# Mutating a nanobody against a DUF1798 protein

The starting design is a nanobody (VHH) modelled against a helical face of a DUF1798 domain-containing protein from Bacillaceae. However plausible they look, all structures and binding effects described here are computed, not measured.

Target sequence: MEKQLKVLTEKLLDYNKQLLYISQQAQEQQKEPDFFKEVKPFADQVKQVVDEWKQLALLWVKKVRPKHIYEIQIETAGENIEKICVEAFYPSVPHRRIKQFCRSIEYTLLLIEERLEESVQQ

Starting nanobody: QLQLVESGGGLVQPGGSLRLSCEASGSTSGIRSMAWYRQAPGKQRELVAWISNLGGIIYADSVKGRFTISRDNAKNTVYLQMNSLRPEDTAIYYCAAELKKRPSLLPHWGKGTPVTVSS

Structure prediction before any mutation:
Amino acid sequence: MEKQLKVLTEKLLDYNKQLLYISQQAQEQQKEPDFFKEVKPFADQVKQVVDEWKQLALLWVKKVRPKHIYEIQIETAGENIEKICVEAFYPSVPHRRIKQFCRSIEYTLLLIEERLEESVQQ
Amino acid sequence: QLQLVESGGGLVQPGGSLRLSCEASGSTSGIRSMAWYRQAPGKQRELVAWISNLGGIIYADSVKGRFTISRDNAKNTVYLQMNSLRPEDTAIYYCAAELKKRPSLLPHWGKGTPVTVSS
């Protein structure tokens, strides 16, 4: 459970960084993405990881009760990642908005990573 | 302390190729991802390519199909193979690393290596 949760959390941190760069490029280029060739394949990959991550993270929070991590943070991060994994491709979505979501998501993911490291040392 | 050292820059004709290297030394176990940025005179520094420890890769649209980022984990080195170079690729190229325990978007920077594409 915790080993797989760590792997999935790292994957989401990578996707979160990619979304930031995707949004920067969309703002600079001001061109519409190809939904079927660019957006959908990326979003489908992210959703698959988010679904498994959320399932494991919620179980981990219930079982371990890690300090300062609650179910609402897991649910919120999952919803936000799914939302921005599409929005980031569109130039009509301000980069500042994507940046704010990415910072919030990163905070939650880094906190989970920290608590998993503490759990292993116990 | 982490140090990033770029090499491989130089003067090249349009249509030519260069391979940039960025060797990381010191506290390298804390690196989550590495990237190449470039800055032309009078312009802002821009992302060229990014590679994560998990193999995620992003390219700037202006270099897709021409540049390839790759990683040699054994040497803690990231490469940028630059093909079909254009005068617009002229810039100082910077290596950057994102660290695991920093909840910020500010990477650690190398000193840069200049690339000039001209006849």
């Amino acid at each position: 459970m915790e080993k797989q949760l760590k792997v999935l959390t790292e994957k989401l941190l990578d996707y979160n960084k990619q979304l930031l760069y995707i949004s920067q490029q969309a703002q600079e280029q001001q061109k519409e993405p190809d939904f079927f060739k660019e957006v959908k394949p990326f979003a489908d990959q992210v959703k698959q990881v988010v679904d498994e991550w959320k399932q494991l993270a919620l179980l981990w929070v219930k079982k371990v009760r890690p300090k300062h991590i609650y179910e609402i943070q897991i649910e919120t991060a999952g919803e936000n990642i799914e939302k921005i994994c599409v929005e980031a491709f569109y130039p009509s979505v301000p980069h500042r908005r994507i940046k704010q979501f990415c910072r919030s998501i990163e905070y939650t993911l880094l906190l989970i990573e920290e608590r998993l490291e503490e759990s292993v040392q116990q | 302390q982490l140090q990033l050292v770029e090499s491989g820059g130089g003067l090249v004709q349009p249509g030519g190729s260069l391979r940039l290297s960025c060797e990381a030394s010191g506290s390298t176990s804390g690196i989550r991802s590495m990237a190449w940025y470039r800055q032309a005179p009078g312009k802002q520094r821009e992302l060229v390519a990014w590679i994560s420890n998990l193999g995620g890769i992003i390219y700037a649209d202006s270099v897709k199909g021409r540049f390839t980022i790759s990683r040699d984990n054994a040497k803690n080195t990231v490469y940028l193979q630059m093909n079909s170079l254009r005068p617009e690729d002229t810039a100082i190229y910077y290596c950057a690393a994102e660290l695991k325990k920093r909840p910020s978007l500010l990477p650690h920077w190398g000193k840069g290596t200049p690339v000039t594409v001209s006849s």

Residues are numbered sequentially along each chain, not by an antibody scheme.

The nanobody lays CDR2 along the target stretch from Glu10 to Tyr21, with its Trp50, Leu54 and Ile58 against the surface and its Ser52 hydrogen-bonded to target Asp14. Framework residues Tyr37 and Leu47 meet target Tyr21, while framework Asp61 reaches target Gln25 and Gln29. Salt bridges join Arg32 in CDR1 to target Glu113, and Glu98 in CDR3 to target Lys17.

Each variant is made from, and compared with, the current lead, which at first is this starting design.

## Leu54Gln

Leu54Gln, in CDR2, is predicted to diminish binding sharply. The leucine rests against target Glu10, Lys11 and Asp14, whereas the glutamine variant cannot be placed reliably on the target. Even charged side chains have hydrocarbon segments, and leucine probably covers these better than a polar amide does.

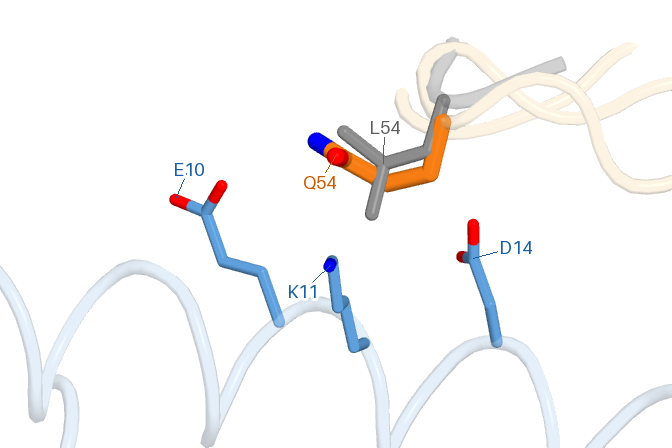
Leu54Gln laid onto the earlier pose beside target Glu10, Lys11 and Asp14, with the old side chain gray, the new one orange and target residues blue. Throughout, dashed lines are the polar contacts of just the one model drawn; only those that persist from model to model count as bonds in the text.

## Ser52Arg

Ser52Arg, also in CDR2, comes out far behind in the prediction. Serine hydrogen-bonds to target Asp14, but with arginine no convincing complex emerges. Although arginine could in principle pair with aspartate, it may be too long for a gap that serine already spans.

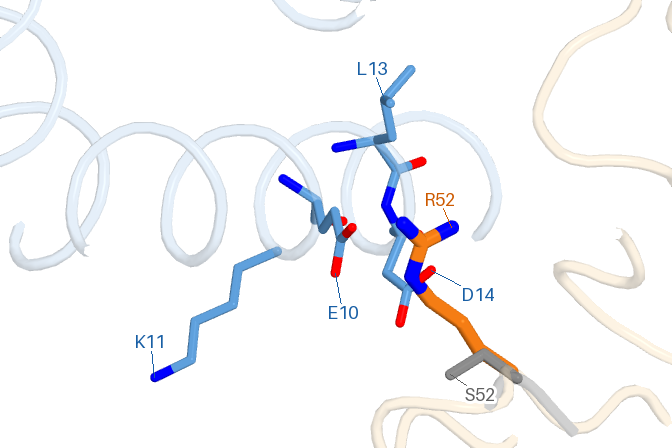
Ser52Arg laid onto the earlier pose, with target Glu10, Lys11, Leu13 and Asp14.

## Arg102Ser

The CDR3 mutation Arg102Ser leaves predicted binding about the same and is not kept. The arginine only grazes target Leu110, and the serine makes no consistent contact. Since shedding both length and charge matters so little, this side chain seems to contribute little to the starting interface.

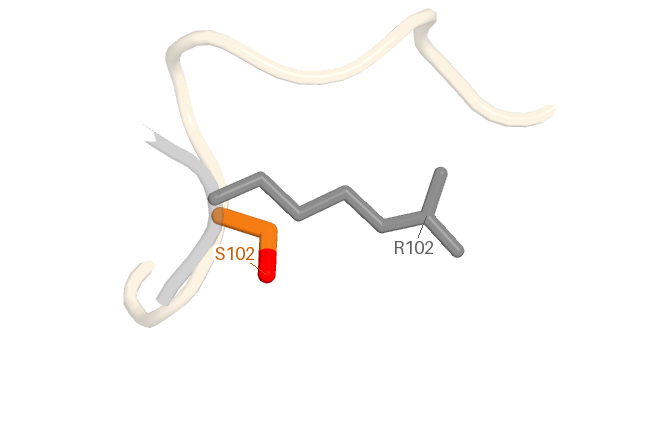
Arg102Ser, with no target residue near enough to be drawn.

## Ile58Leu

With Ile58Leu in CDR2, the prediction is essentially level, so the starting design remains the current lead. Both side chains sit against target Gln18 and Tyr21. They share size and hydrophobicity but branch differently, suggesting that this patch tolerates a modest change of shape.

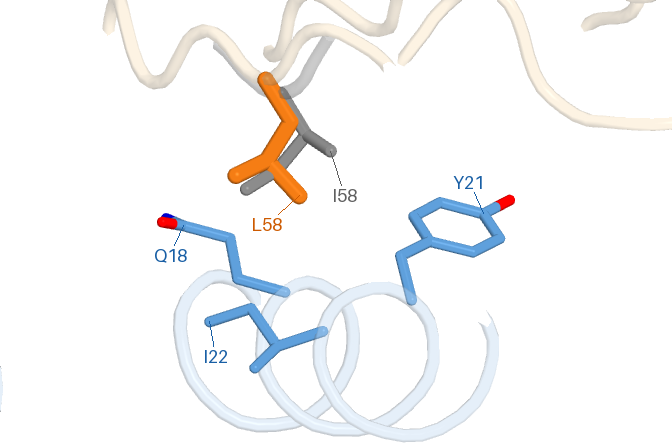
Ile58Leu beside target Gln18, Tyr21 and Ile22.

## Trp50Asn

Predicted binding diminishes steeply with Trp50Asn. This CDR2 tryptophan spreads across target Asp14, Lys17, Gln18 and Tyr21, and the asparagine variant has no dependable docked position. A broad indole ring can cover successive turns of a helix, much of which a small polar side chain would presumably leave bare.

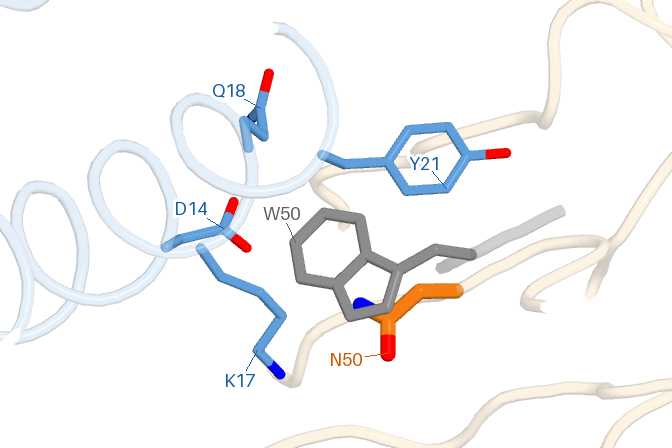
Trp50Asn with target Asp14, Lys17, Gln18 and Tyr21.

## Pro103Gly

Pro103Gly, in CDR3, is predicted to boost binding greatly, and this variant becomes the current lead. The residue's own contacts hardly explain the gain: proline brushes target Glu106 and Leu110, and glycine lies just as lightly against target Tyr107 and Leu110.

The nanobody as a whole, however, shifts. Its Tyr37 moves a hydrogen bond from target Tyr21 to Lys17, its Ile58 gains contact with that lysine, and its Asp61 forms a backbone hydrogen bond with target Tyr21. Binder Glu46 no longer sits close to the like-charged target Glu28, although binder Trp50 loses contact with target Gln18. Proline restricts a backbone and glycine frees it, so the loop may now let the whole interface settle more favorably.

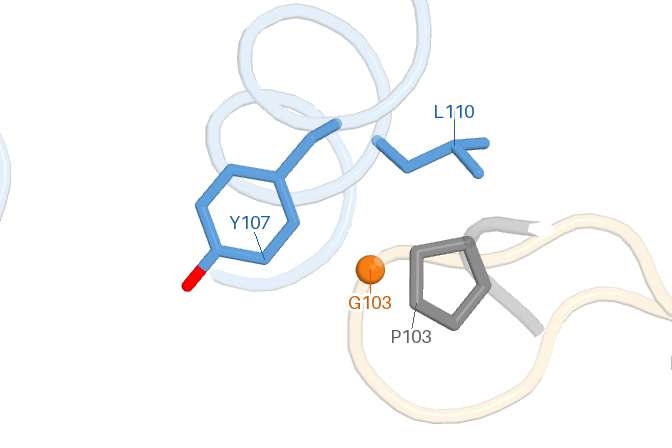
Pro103Gly near target Tyr107 and Leu110, with the old binder laid onto the new pose.

## Ser52Lys

Ser52Lys falls far behind the new lead in the prediction. In place of a complex with serine hydrogen-bonded to target Asp14, there is no well-defined arrangement. Lysine fares as arginine did, which suggests that a complementary charge cannot make up for excess length here.

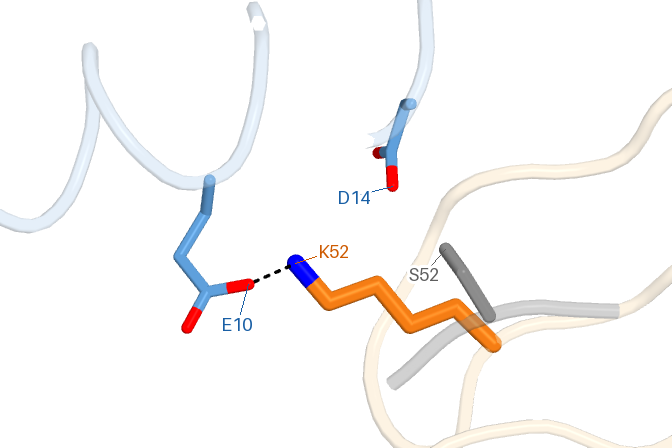
Ser52Lys beside target Glu10 and Asp14.

## Ile58Asp

A large drop in predicted binding follows Ile58Asp. In the current lead, the isoleucine lies against target Lys17, Gln18 and Tyr21, while the variant's placement is uncertain. Aspartate offers little nonpolar surface and is costly to strip of water, which likely outweighs any attraction to the lysine.

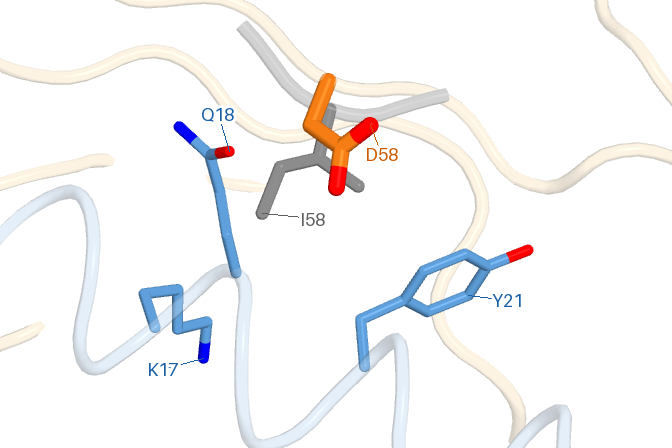
Ile58Asp laid onto the earlier pose, with target Lys17, Gln18 and Tyr21.

## Lys100Pro

Lys100Pro, in CDR3, comes out ahead in the prediction and joins Pro103Gly in the current lead. The lysine leans on target Leu110 and forms salt bridges with target Glu113 and Glu117, whereas proline keeps only the leucine contact. Also lost are a salt bridge from binder Arg32 to target Glu10 and the hydrogen bond from binder Tyr37 to target Lys17.

These contact changes do not account for the gain. Possibly proline steadies a useful loop shape, while the salt bridges were worth little, as is often true of those exposed to water.

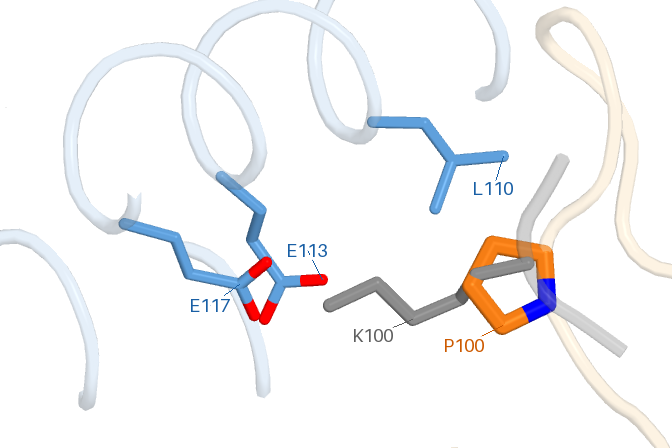
Lys100Pro with target Leu110, Glu113 and Glu117.

## Leu105Arg

Further along CDR3, Leu105Arg is predicted to diminish binding severely. The leucine nestles against target Glu106 and Leu110 and makes a backbone hydrogen bond with the glutamate. Arginine holds no lasting contact, despite that nearby opposite charge.

The nanobody also moves. Its Tyr37 and Trp50 gain contacts around target Tyr21, but its Ile58 leaves target Lys17, and its Asp61 loses hydrogen bonds to target Tyr21 and Gln29. The leucine may therefore anchor CDR3 and help set the overall orientation.

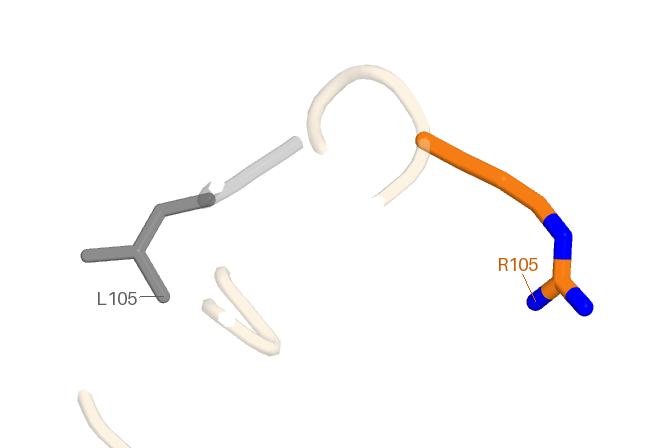
Leu105Arg with the old binder laid onto the new pose and no target residue close enough to be drawn.

## Leu105His

The prediction puts Leu105His far behind the current lead. Histidine hydrogen-bonds to target Glu106 but lacks leucine's snug fit against that residue and Leu110. The nanobody shifts in a similar way, and this time its Trp50 also loses target Asp14. A polar contact appears to be a poor substitute for the leucine's nonpolar surface.

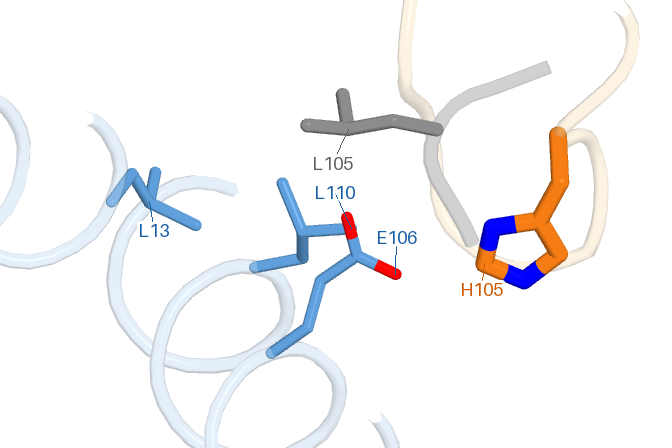
Leu105His beside target Leu13, Glu106 and Leu110.

## Gly56Thr

Gly56Thr, in CDR2, boosts predicted binding and is carried forward with Lys100Pro + Pro103Gly. Glycine scarcely reaches target Asp14, whereas threonine both rests against it and hydrogen-bonds to it. Its short, hydroxyl-bearing side chain seems to fill unused space while leaving the rest of the interface intact.

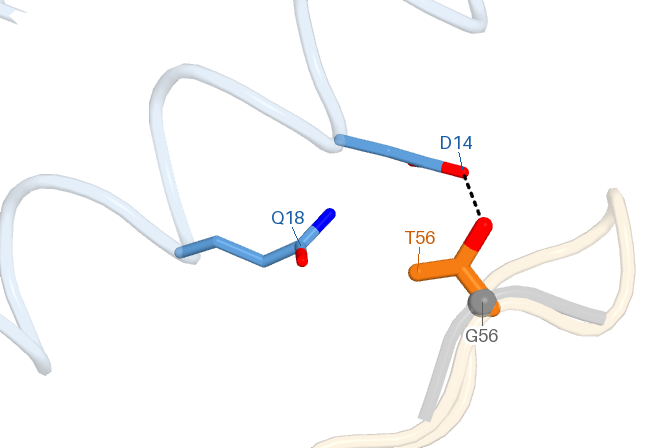
Gly56Thr with target Asp14 and Gln18.

## Ser52Arg alongside Thr56

On this updated lead, Ser52Arg is again predicted to diminish binding heavily. Serine still hydrogen-bonds to target Asp14, and arginine again yields no trustworthy placement. The intervening mutations have apparently made this site no more welcoming to a long side chain.

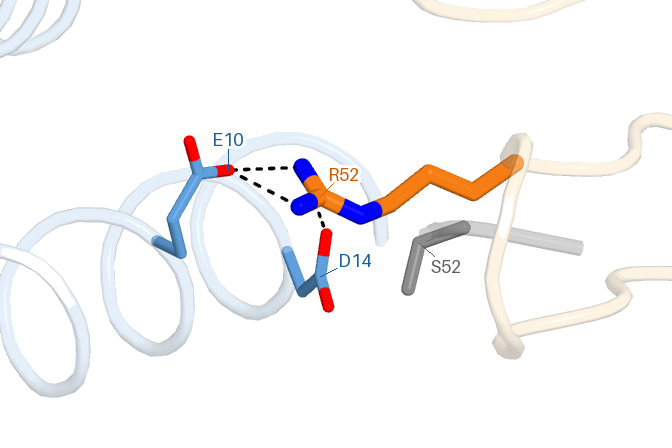
Ser52Arg beside target Glu10 and Asp14.

## Leu105Asp

Leu105Asp comes out behind by a wide margin in the prediction. Leucine's contacts with target Glu106 and Leu110 give way to a negative charge close to that same glutamate. Binder Arg32 gains contacts with target Leu13 and Asp14, and binder Arg102 with target Tyr107, but these do not compensate. Repulsion probably contributes, though the loss shared with the arginine and histidine variants is nonpolar packing.

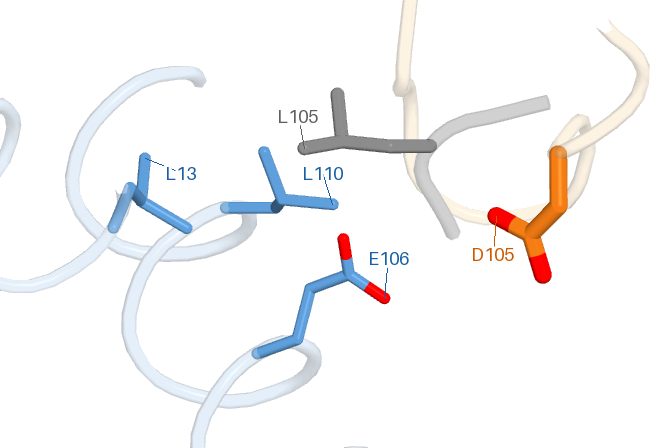
Leu105Asp with target Leu13, Glu106 and Leu110.

## Ile58Pro

Binding is predicted to diminish greatly with Ile58Pro. Where isoleucine covers target Lys17, Gln18 and Tyr21, proline makes no persistent contact, and nearby binder Thr56 no longer rests against target Asp14. Proline is nonpolar, but its ring and missing backbone NH may distort this stretch of CDR2.

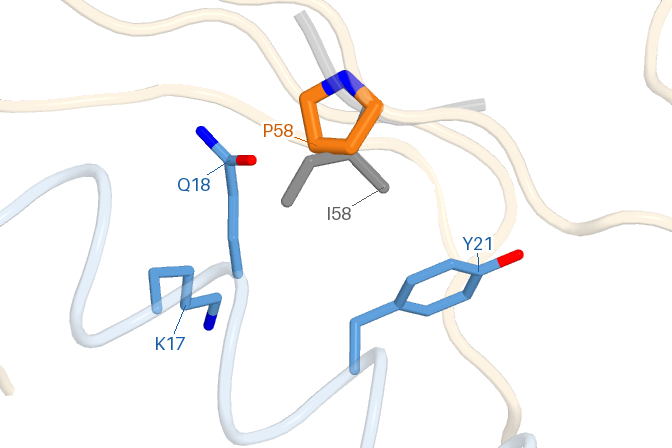
Ile58Pro beside target Lys17, Gln18 and Tyr21.

## Ile58Gln

Ile58Gln lands behind the current lead in the prediction, though less drastically than the proline variant. Of isoleucine's partners, glutamine keeps target Tyr21 but loses Lys17 and Gln18. The backbone hydrogen bond between binder Asp61 and target Tyr21 also disappears. A flexible polar side chain seems to cover this patch less well than a branched hydrocarbon.

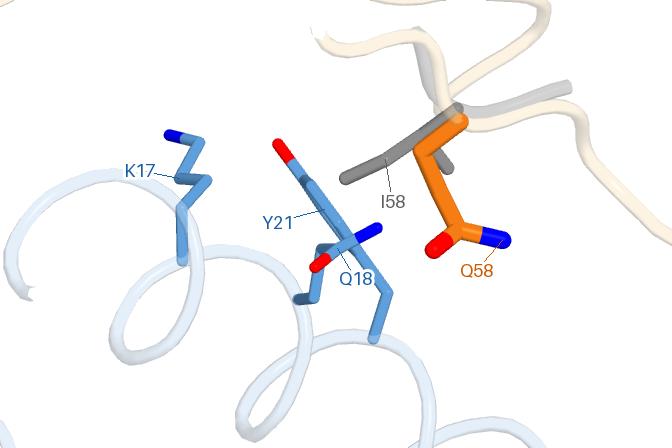
Ile58Gln with target Lys17, Gln18 and Tyr21.

## Ile58Thr

Ile58Thr diminishes predicted binding, so the isoleucine stays. Threonine likewise retains only target Tyr21, and a new contact between binder Arg32 and target Leu13 does not make up the difference. Threonine branches like isoleucine but is smaller and more polar. Together with the neutral leucine result, this suggests that nonpolar bulk matters more than the branch point.

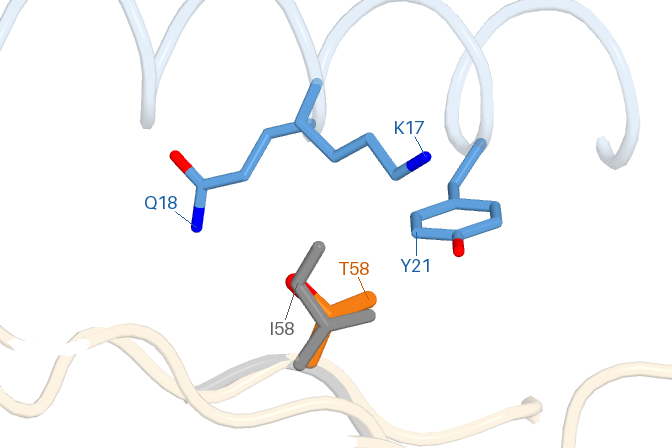
Ile58Thr beside target Lys17, Gln18 and Tyr21.

## The resulting design

The best design carries Gly56Thr + Lys100Pro + Pro103Gly. It comes out far ahead of the starting nanobody in the prediction, and its interface is modelled with confidence.

Final nanobody: QLQLVESGGGLVQPGGSLRLSCEASGSTSGIRSMAWYRQAPGKQRELVAWISNLGTIIYADSVKGRFTISRDNAKNTVYLQMNSLRPEDTAIYYCAAELPKRGSLLPHWGKGTPVTVSS

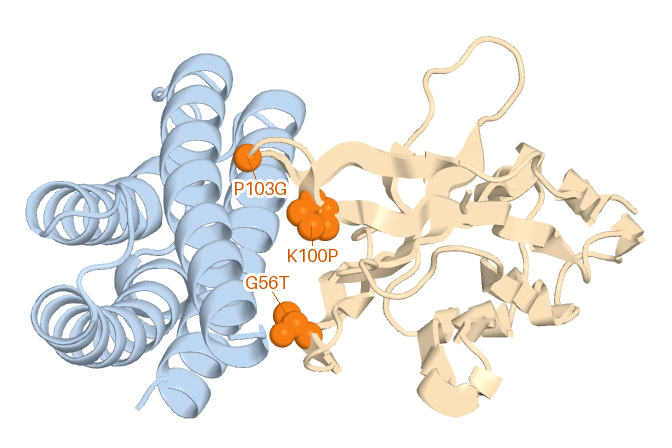
The whole final complex, with the target pale blue, the binder pale orange and the side chains that differ from the start as orange spheres.

## What this target wants from a binder

The predictions favor a CDR2 that covers the target helix from Glu10 to Tyr21 with nonpolar side chains: a broad aromatic at binder position 50, leucine at 54, and isoleucine at 58, where leucine does about as well in the starting design. Among these, the short hydroxyl-bearing Ser52 and Thr56 both hydrogen-bond to target Asp14. Binder Arg32, Leu47, Asp61 and Glu98 supply further modelled contacts, although no variant tests their importance.

In CDR3, the predictions favor Leu105 and Pro100 against target Leu110, together with glycine at binder position 103. Removing proline at one site and adding it at another both help, so loop flexibility is best judged position by position.

The predictions disfavor long positive side chains at binder position 52, proline at 58, and polar or charged replacements at 50, 54, 58 and 105. Although this target face is rich in charges, they favor close nonpolar packing and hydrogen bonds from small side chains over simply adding an opposite charge nearby.